Engineer: The target is a DNA-binding helix-turn-helix protein from unclassified Erysipelotrichaceae.

Target sequence: MIGGVCMHIGGKIKDLRKQRGLSQKELASSIGISASFLSDIEKERSNPSFDKLQRLCVVLNVQPGYFLSHENTYSEYNSLYTEIMKLMKCVETWDEADLLELYNYLKVKTITQRNKKL

Starting nanobody, numbered sequentially: QVQLQESGGGLVQAGGSLRLSCAASGIIFSLSFLAWYRQTPGKQRERIAIILINGATFYVDSVKGRFTISRDDAKNTMYLQMNSLIPEDTAVYYCNLQELLFYGAKQFWGRGTQVTVSS

A model of the two together, with the target as the first chain:
Amino acid sequence: MIGGVCMHIGGKIKDLRKQRGLSQKELASSIGISASFLSDIEKERSNPSFDKLQRLCVVLNVQPGYFLSHENTYSEYNSLYTEIMKLMKCVETWDEADLLELYNYLKVKTITQRNKKL
Amino acid sequence: QVQLQESGGGLVQAGGSLRLSCAASGIIFSLSFLAWYRQTPGKQRERIAIILINGATFYVDSVKGRFTISRDDAKNTMYLQMNSLIPEDTAVYYCNLQELLFYGAKQFWGRGTQVTVSS
């Protein structure tokens, strides 16, 4: 595929499926397709419909853009950073006392981290 | 910290039933794959049942139709209903939880509970 469209969507699906420990039969069944069709998708012989791609995102718990990214790297060196940022999106529902506790902790840690770079 | 606690194991006669439970804390249970494994002495752990975040379930052939995995996300608990038990089901049963991170997964294991099926 020319033009910067993600040429490896099938490869990303396969890698994520294996990372989650699922067989092709298990993943295919969970999203309502045949194992042979999933095999064709992973070998890049076929493309999933938008509906099937959305079902993949739900069952594998990834953001909708995961399969469309040019990056094939699972952010191994940033995995904890990524999880922290995910938790921060939930913080809007916290009460004032919990928010203040988090703020004070981050404030102290930020100062400490800057001092380590010297 | 994540804590997993199995219960419901024990001694049962062939043809009988048991219900295993696994309670979890310190984790986003609704965003986890949940599985039961079993292990006999001298053999590797075998995944016998799994339930995905969308509720889809899968079983190995040796237990299909006899065992049922389920989840109660409100109670952070999963279950394994084991019917028509046979002596070959004797094993240590482990609950397994795979927390699905946006860009990875992290697995947690229970300590195991013994199930013994007498003839």
């Amino acid at each position: 595929m020319i033009g910067g469209v993600c040429m490896h969507i099938g490869g990303k699906i396969k890698d994520l499926r294996k990372q989650r420990g699922l067989s092709q039969k298990e993943l295919a069944s969970s999203i309502g397709i045949s194992a042979s069709f999933l095999s064709d998708i992973e070998k890049e012989r076929s493309n999933p419909s938008f509906d099937k791609l959305q079902r993949l995102c739900v069952v594998l718990n990834v953001q909708p853009g995961y399969f469309l990214s040019h990056e094939n790297t699972y952010s191994e060196y940033n995995s904890l950073y990524t999880e922290i940022m995910k938790l921060m999106k939930c913080v809007e529902t916290w009460d004032e006392a919990d928010l203040l506790e988090l703020y004070n902790y981050l404030k102290v840690k930020t100062i400490t981290q800057r001092n380590k770079k010297l | 910290q994540v804590q997993l606690q199995e219960s419901g194991g024990g001694l049962v006669q062939a043809g009988g039933s048991l219900r295993l439970s696994c309670a979890a804390s310190g984790i986003i249970f609704s965003l986890s794959f949940l599985a039961w494994y079993r292990q006999t002495p001298g053999k590797q752990r075998e995944r016998i049942a799994i339930i995905l975040i969308n509720g889809a379930t899968f079983y190995v052939d040796s237990v299909k139709g006899r065992f049922t995995i389920s989840r109660d996300d409100a109670k952070n608990t999963m279950y394994l209903q084991m019917n028509s038990l046979i002596p070959e089901d004797t094993a240590v049963y482990y609950c397994n939880l795979q927390e699905l991170l946006f860009y990875g997964a992290k697995q947690f294991w229970g300590r195991g509970t013994q199930v013994t099926v007498s003839s």

Analyst: Every structure and binding outcome here is computed, with no experiment behind it.

Engineer: Should I prioritize I53N/Y103V in the binder? I53 in CDR2 rests against target V59 and N61, and Y103 in CDR3 against target Y66 and Y74.

Analyst: Yes, predicted binding rises, making this the best design so far. N53 hydrogen-bonds to the backbone of target V58. V103 retains target Y66 and adds a backbone hydrogen bond to R20. Either bond could explain the gain.

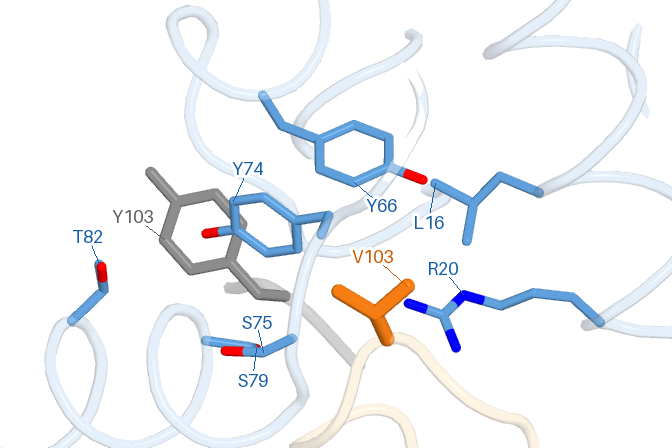
Y103V near target R20, Y66 and Y74, with the old side chain gray, the new one orange and target residues blue. In every panel, a dashed line is a polar contact in that particular model; the discussion ignores those that don't recur across predictions.

Engineer: Which way would F33I/N54Y/G104Y move binding? F33 in CDR1 contacts target R20, L22 and V59. N54 bonds to target S30's backbone, and G104 grazes target Q19 and R20.

Analyst: Sharply downward in the prediction, which finds no reliable binding arrangement. Two added tyrosines may crowd the interface.

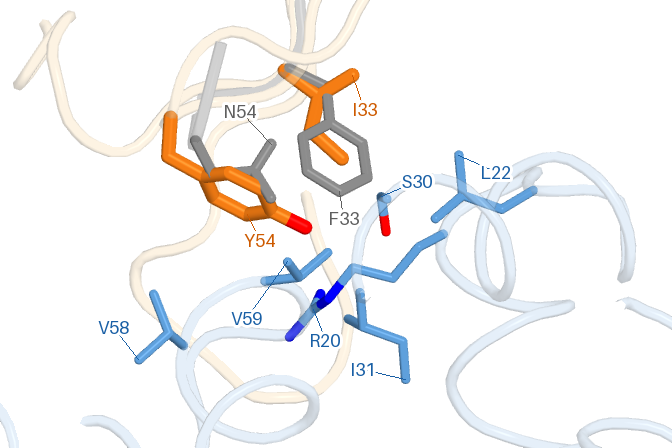
N54Y and F33I overlaid on the earlier pose, near target R20, L22, S30 and V59.

Engineer: L31I/A56S/F102G: keep or toss? L31 skims target N61 and E83, A56 touches target S30, and F102 meets target E76 while its backbone bonds to R20.

Analyst: Keep; modelled binding improves, so we carry all three forward. I31 settles against target N61 and E83, S56 and G102 preserve the S30 and R20 contacts, and binder K106 gains a salt bridge to target E76. Losing the ring may let CDR3 resettle, though no substitution is isolated.

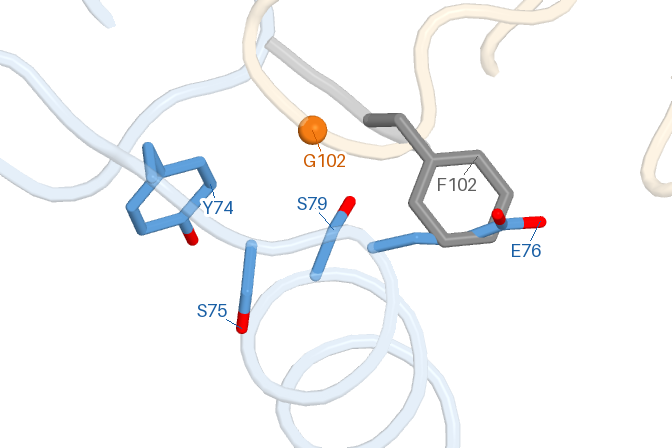
F102G near target E76 and S79, with the old binder overlaid on the new pose.

Engineer: Is S56R/A105P worth prioritizing? S56 lies against target S30, and A105 against target R20.

Analyst: No, predicted binding falls steeply. R56 hydrogen-bonds to target S29, but P105 leaves R20, and contacts with target L22, N61 and E83 slip elsewhere. Position 105 may tolerate little beyond alanine.

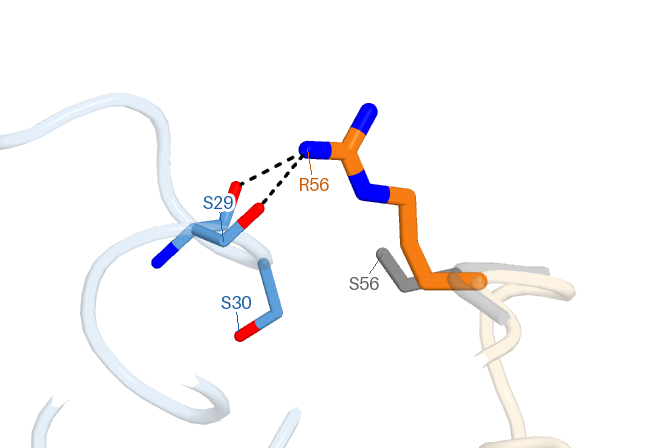
S56R beside target S29 and S30.

Engineer: Where would N53I/G102P take binding? N53 bonds to target V58's backbone, and G102's backbone to target R20.

Analyst: Downward, as modelled. I53 moves to target N61 and P102 to target S79. Both bonds vanish, as does binder V103's bond to R20. Isoleucine has no polar group and proline no backbone NH, which plausibly explains it.

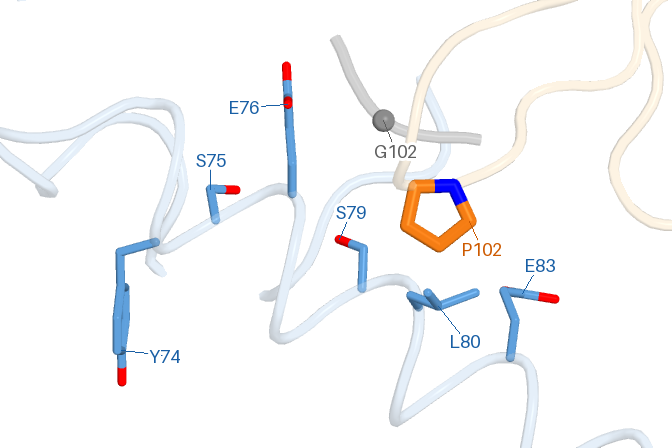
G102P near target E76, S79 and E83.

Engineer: Keep or toss S56I/L101F/G104D? S56 touches target S30, L101 nestles against target E76, S79 and L80, and G104 brushes target Q19 and R20.

Analyst: Toss; computed binding is much worse. I56 and D104 make much the same contacts as before, but F101 retains only target L80, and binder K106 loses its salt bridge. The ring may fit less well than leucine.

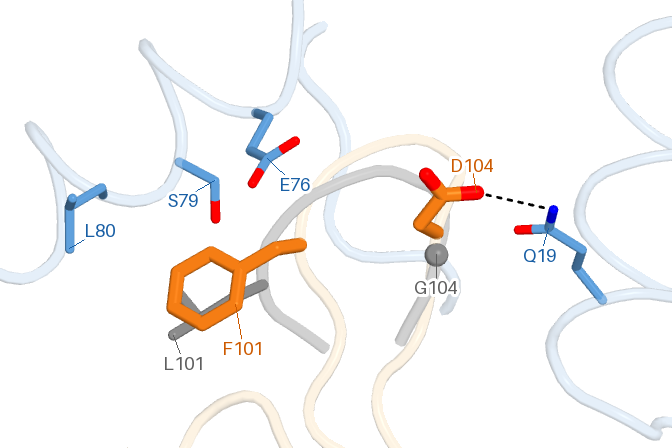
L101F and G104D near target Q19, E76, S79 and L80.

Engineer: Should I50M/A105W be a priority? I50 scarcely reaches target L22, while A105 sits against target R20.

Analyst: No, expected binding drops heavily. M50 packs against target L22, but W105 gives up R20, and binder V103 loses its bond there. Tryptophan may displace the loop.

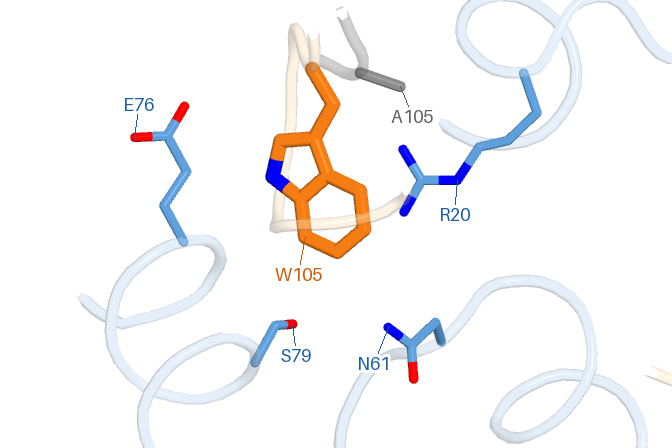
A105W near target R20, N61, E76 and S79.

Engineer: In what direction would S56I/L101I move binding? Again, S56 meets target S30, and L101 target E76, S79 and L80.

Analyst: Far downward, by prediction. I56 stays on target S30, I101 only grazes target S79, and binder F33, N53 and N54 stop packing against target V59. Leucine's shape may matter, but both L101 variants carry S56I, so the blame is uncertain.

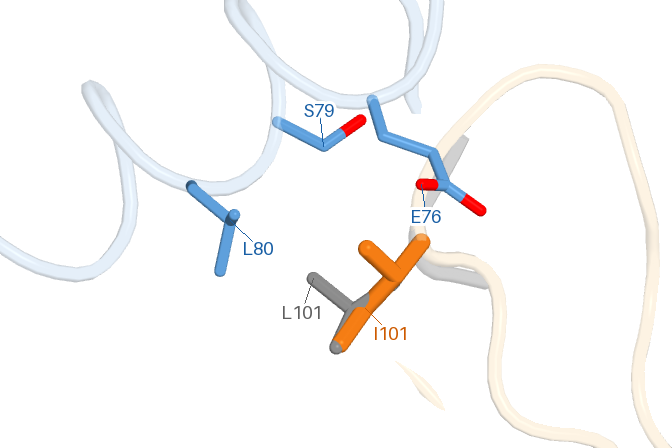
L101I beside target E76, S79 and L80.

Engineer: F33H/L100M/G104A: keep or toss? F33 covers target R20, L22 and V59. L100 contacts target R20 and N61, and G104 skims target Q19 and R20.

Analyst: Keep; predicted binding improves, and this becomes the best design so far. H33 hydrogen-bonds to target V59's backbone, M100 additionally reaches target L60, and A104 remains peripheral. A polar ring and a flexible hydrophobic chain may suit this patch, where backbone is exposed beside nonpolar side chains.

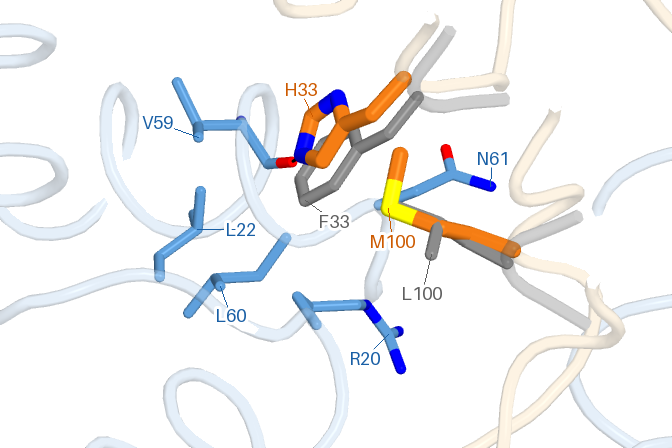
L100M and F33H near target R20, V59, L60 and N61.

Engineer: Would you prioritize H33Q/F58Y? H33 bonds to target V59, and F58 lies against target E26 and S29.

Analyst: No, modelled binding falls. Q33 bonds to target R20's backbone instead, and Y58 adds bonds to the backbone of target E26 and S30. Leaving V59 may cost more than those bonds return.

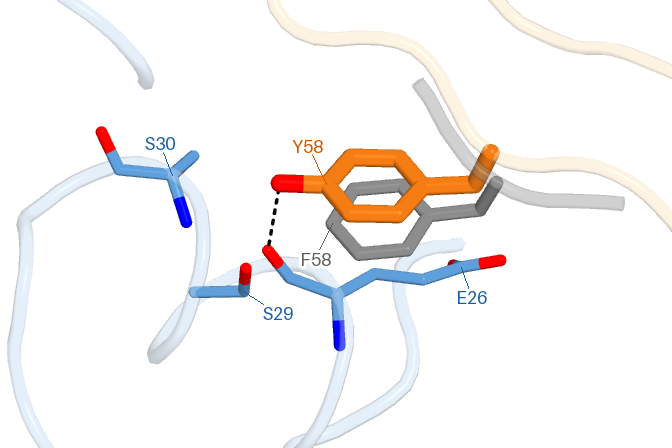
F58Y beside target E26, S29 and S30.

Engineer: How would I31P/F58L shift binding? Binder I31 leans on target N61, and F58 on target E26 and S29.

Analyst: Downward, in the model. P31 has no stable contact and L58 retains only target E26, so lost packing is the likely cause.

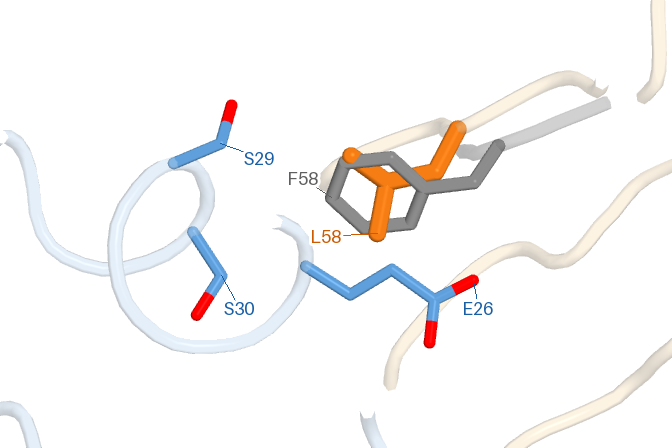
F58L beside target E26, S29 and S30.

Engineer: Keep or toss I31L/N53I/G102P? Binder I31 touches target N61, while N53 and G102 bond to target V58 and R20.

Analyst: Toss; predicted binding is much worse, with no dependable pose. N53I/G102P probably removes those bonds again, and I31L may compound the loss.

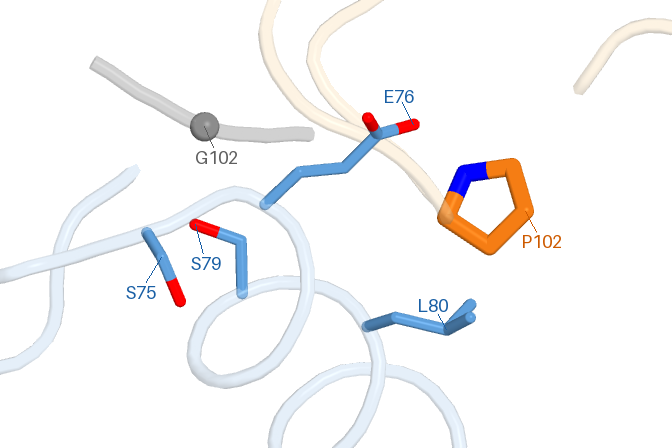
G102P overlaid on the earlier pose, near target E76, S79 and L80.

Engineer: Does L52Q/N54I/A104L deserve priority? L52 lightly touches target L22, S30 and V59. N54 bonds to target S30 and contacts V59, and A104 grazes target Q19 and R20.

Analyst: No, computed binding falls a long way. Q52 bonds to target S30, I54 keeps only V59, and L104 stays peripheral. Binder S56 loses target S30, but other contacts appear, leaving the size of the drop unexplained.

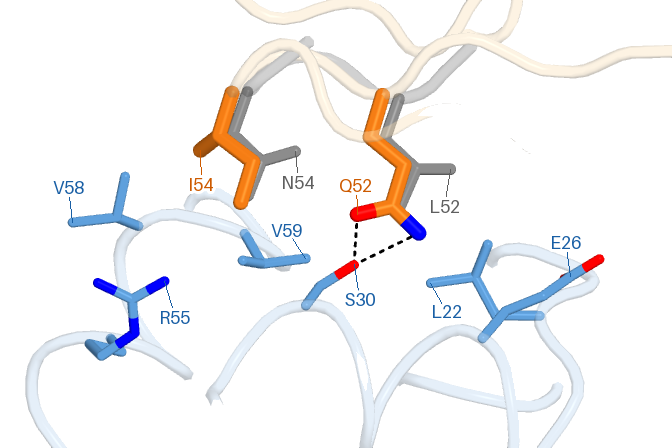
N54I and L52Q near target L22, S30 and V59.

Engineer: Which way, if any, for I50L/N54I/A104V? I50 skims target L22 and E26, N54 bonds to target S30, and A104 brushes target Q19 and R20.

Analyst: Predicted binding stays about level, so the best design so far stands. L50 remains marginal, I54 packs against target S30 and V59, and V104 against target Q19. N54's bond seems replaceable, which points to L52Q or A104L in the previous variant.

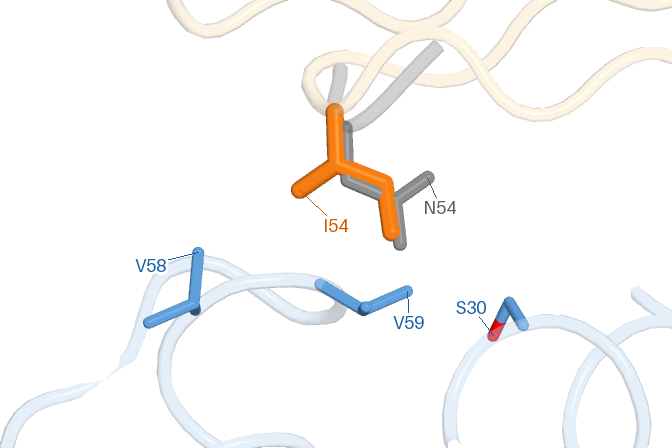
N54I beside target S30, V58 and V59.

Engineer: H33V/F58H/A105Y: keep or toss? H33 bonds to target V59, F58 contacts target E26 and S29, and A105 target R20.

Analyst: Toss; expected binding worsens greatly. V33 loses stable contact, and H58 bonds to target E26 but leaves S29. Y105 and binder V103 shift from target R20 to Q19, suggesting that bulk at 105 again displaces CDR3.

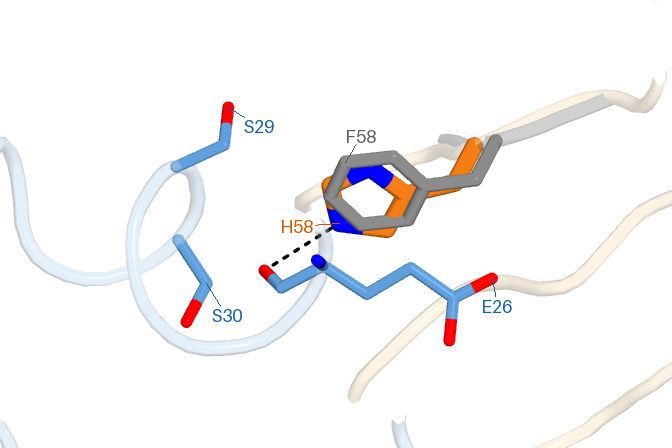
F58H beside target E26, S29 and S30.

Engineer: Should I prioritize I31V/L52R/N53H? Binder I31 meets target N61, L52 grazes target L22, S30 and V59, and N53 bonds to target V58.

Analyst: No, predicted binding falls drastically, and no convincing pose emerges. Arginine may be too large and charged for that partly hydrophobic spot, though any of the three could contribute.

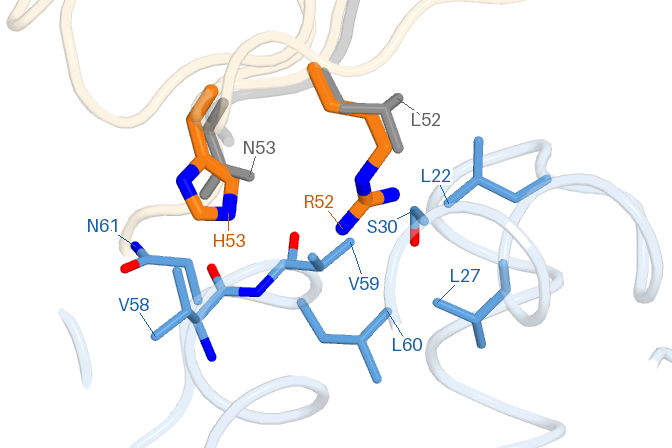
N53H and L52R overlaid on the earlier pose, near target L22, S30, V58 and V59.

Engineer: Which design is best overall?

Analyst: The one carrying L31I/F33H/I53N/A56S/L100M/F102G/Y103V/G104A. It has a confidently modelled interface and is predicted to bind far better than the start.

Its sequence: QVQLQESGGGLVQAGGSLRLSCAASGIIFSISHLAWYRQTPGKQRERIAIILNNGSTFYVDSVKGRFTISRDDAKNTMYLQMNSLIPEDTAVYYCNLQEMLGVAAKQFWGRGTQVTVSS

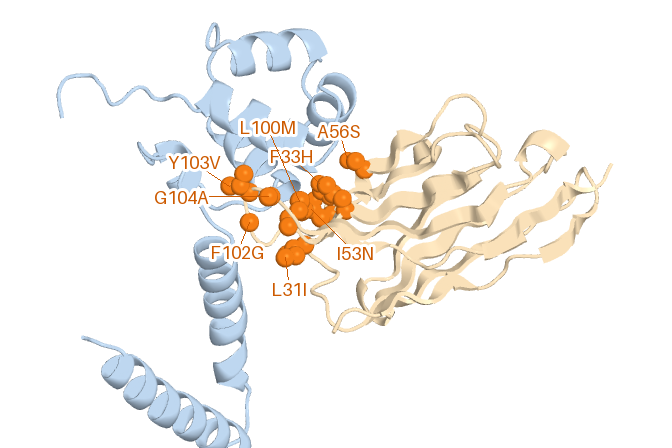
The final complex, with the target pale blue, the binder pale orange and side chains that differ from the start as orange spheres.

Engineer: What does this target want from a binder?

Analyst: The predictions favor hydrogen bonds to its backbone, surrounded by well-fitting packing. Target R20 is central, bonding to binder Q98 and the backbone of compact G102 and V103, with small A105 alongside. Polar H33 and N53 bond to target V59 and V58.

Hydrophobic I31 and M100 cover target N61, L101 meets target E83, V103 meets target L16 and Y66, and F58 spans target E26 and S29. Framework R47, never varied, forms a salt bridge with target E26.

Binder position 54 appears to accept asparagine or isoleucine. The predictions disfavor variants with proline at 31, 102 or 105, large rings at 105, long polar side chains at 52, bulk at 56, or replacements for F58 or L101. Those substitutions all came in combinations, so each warning is tentative.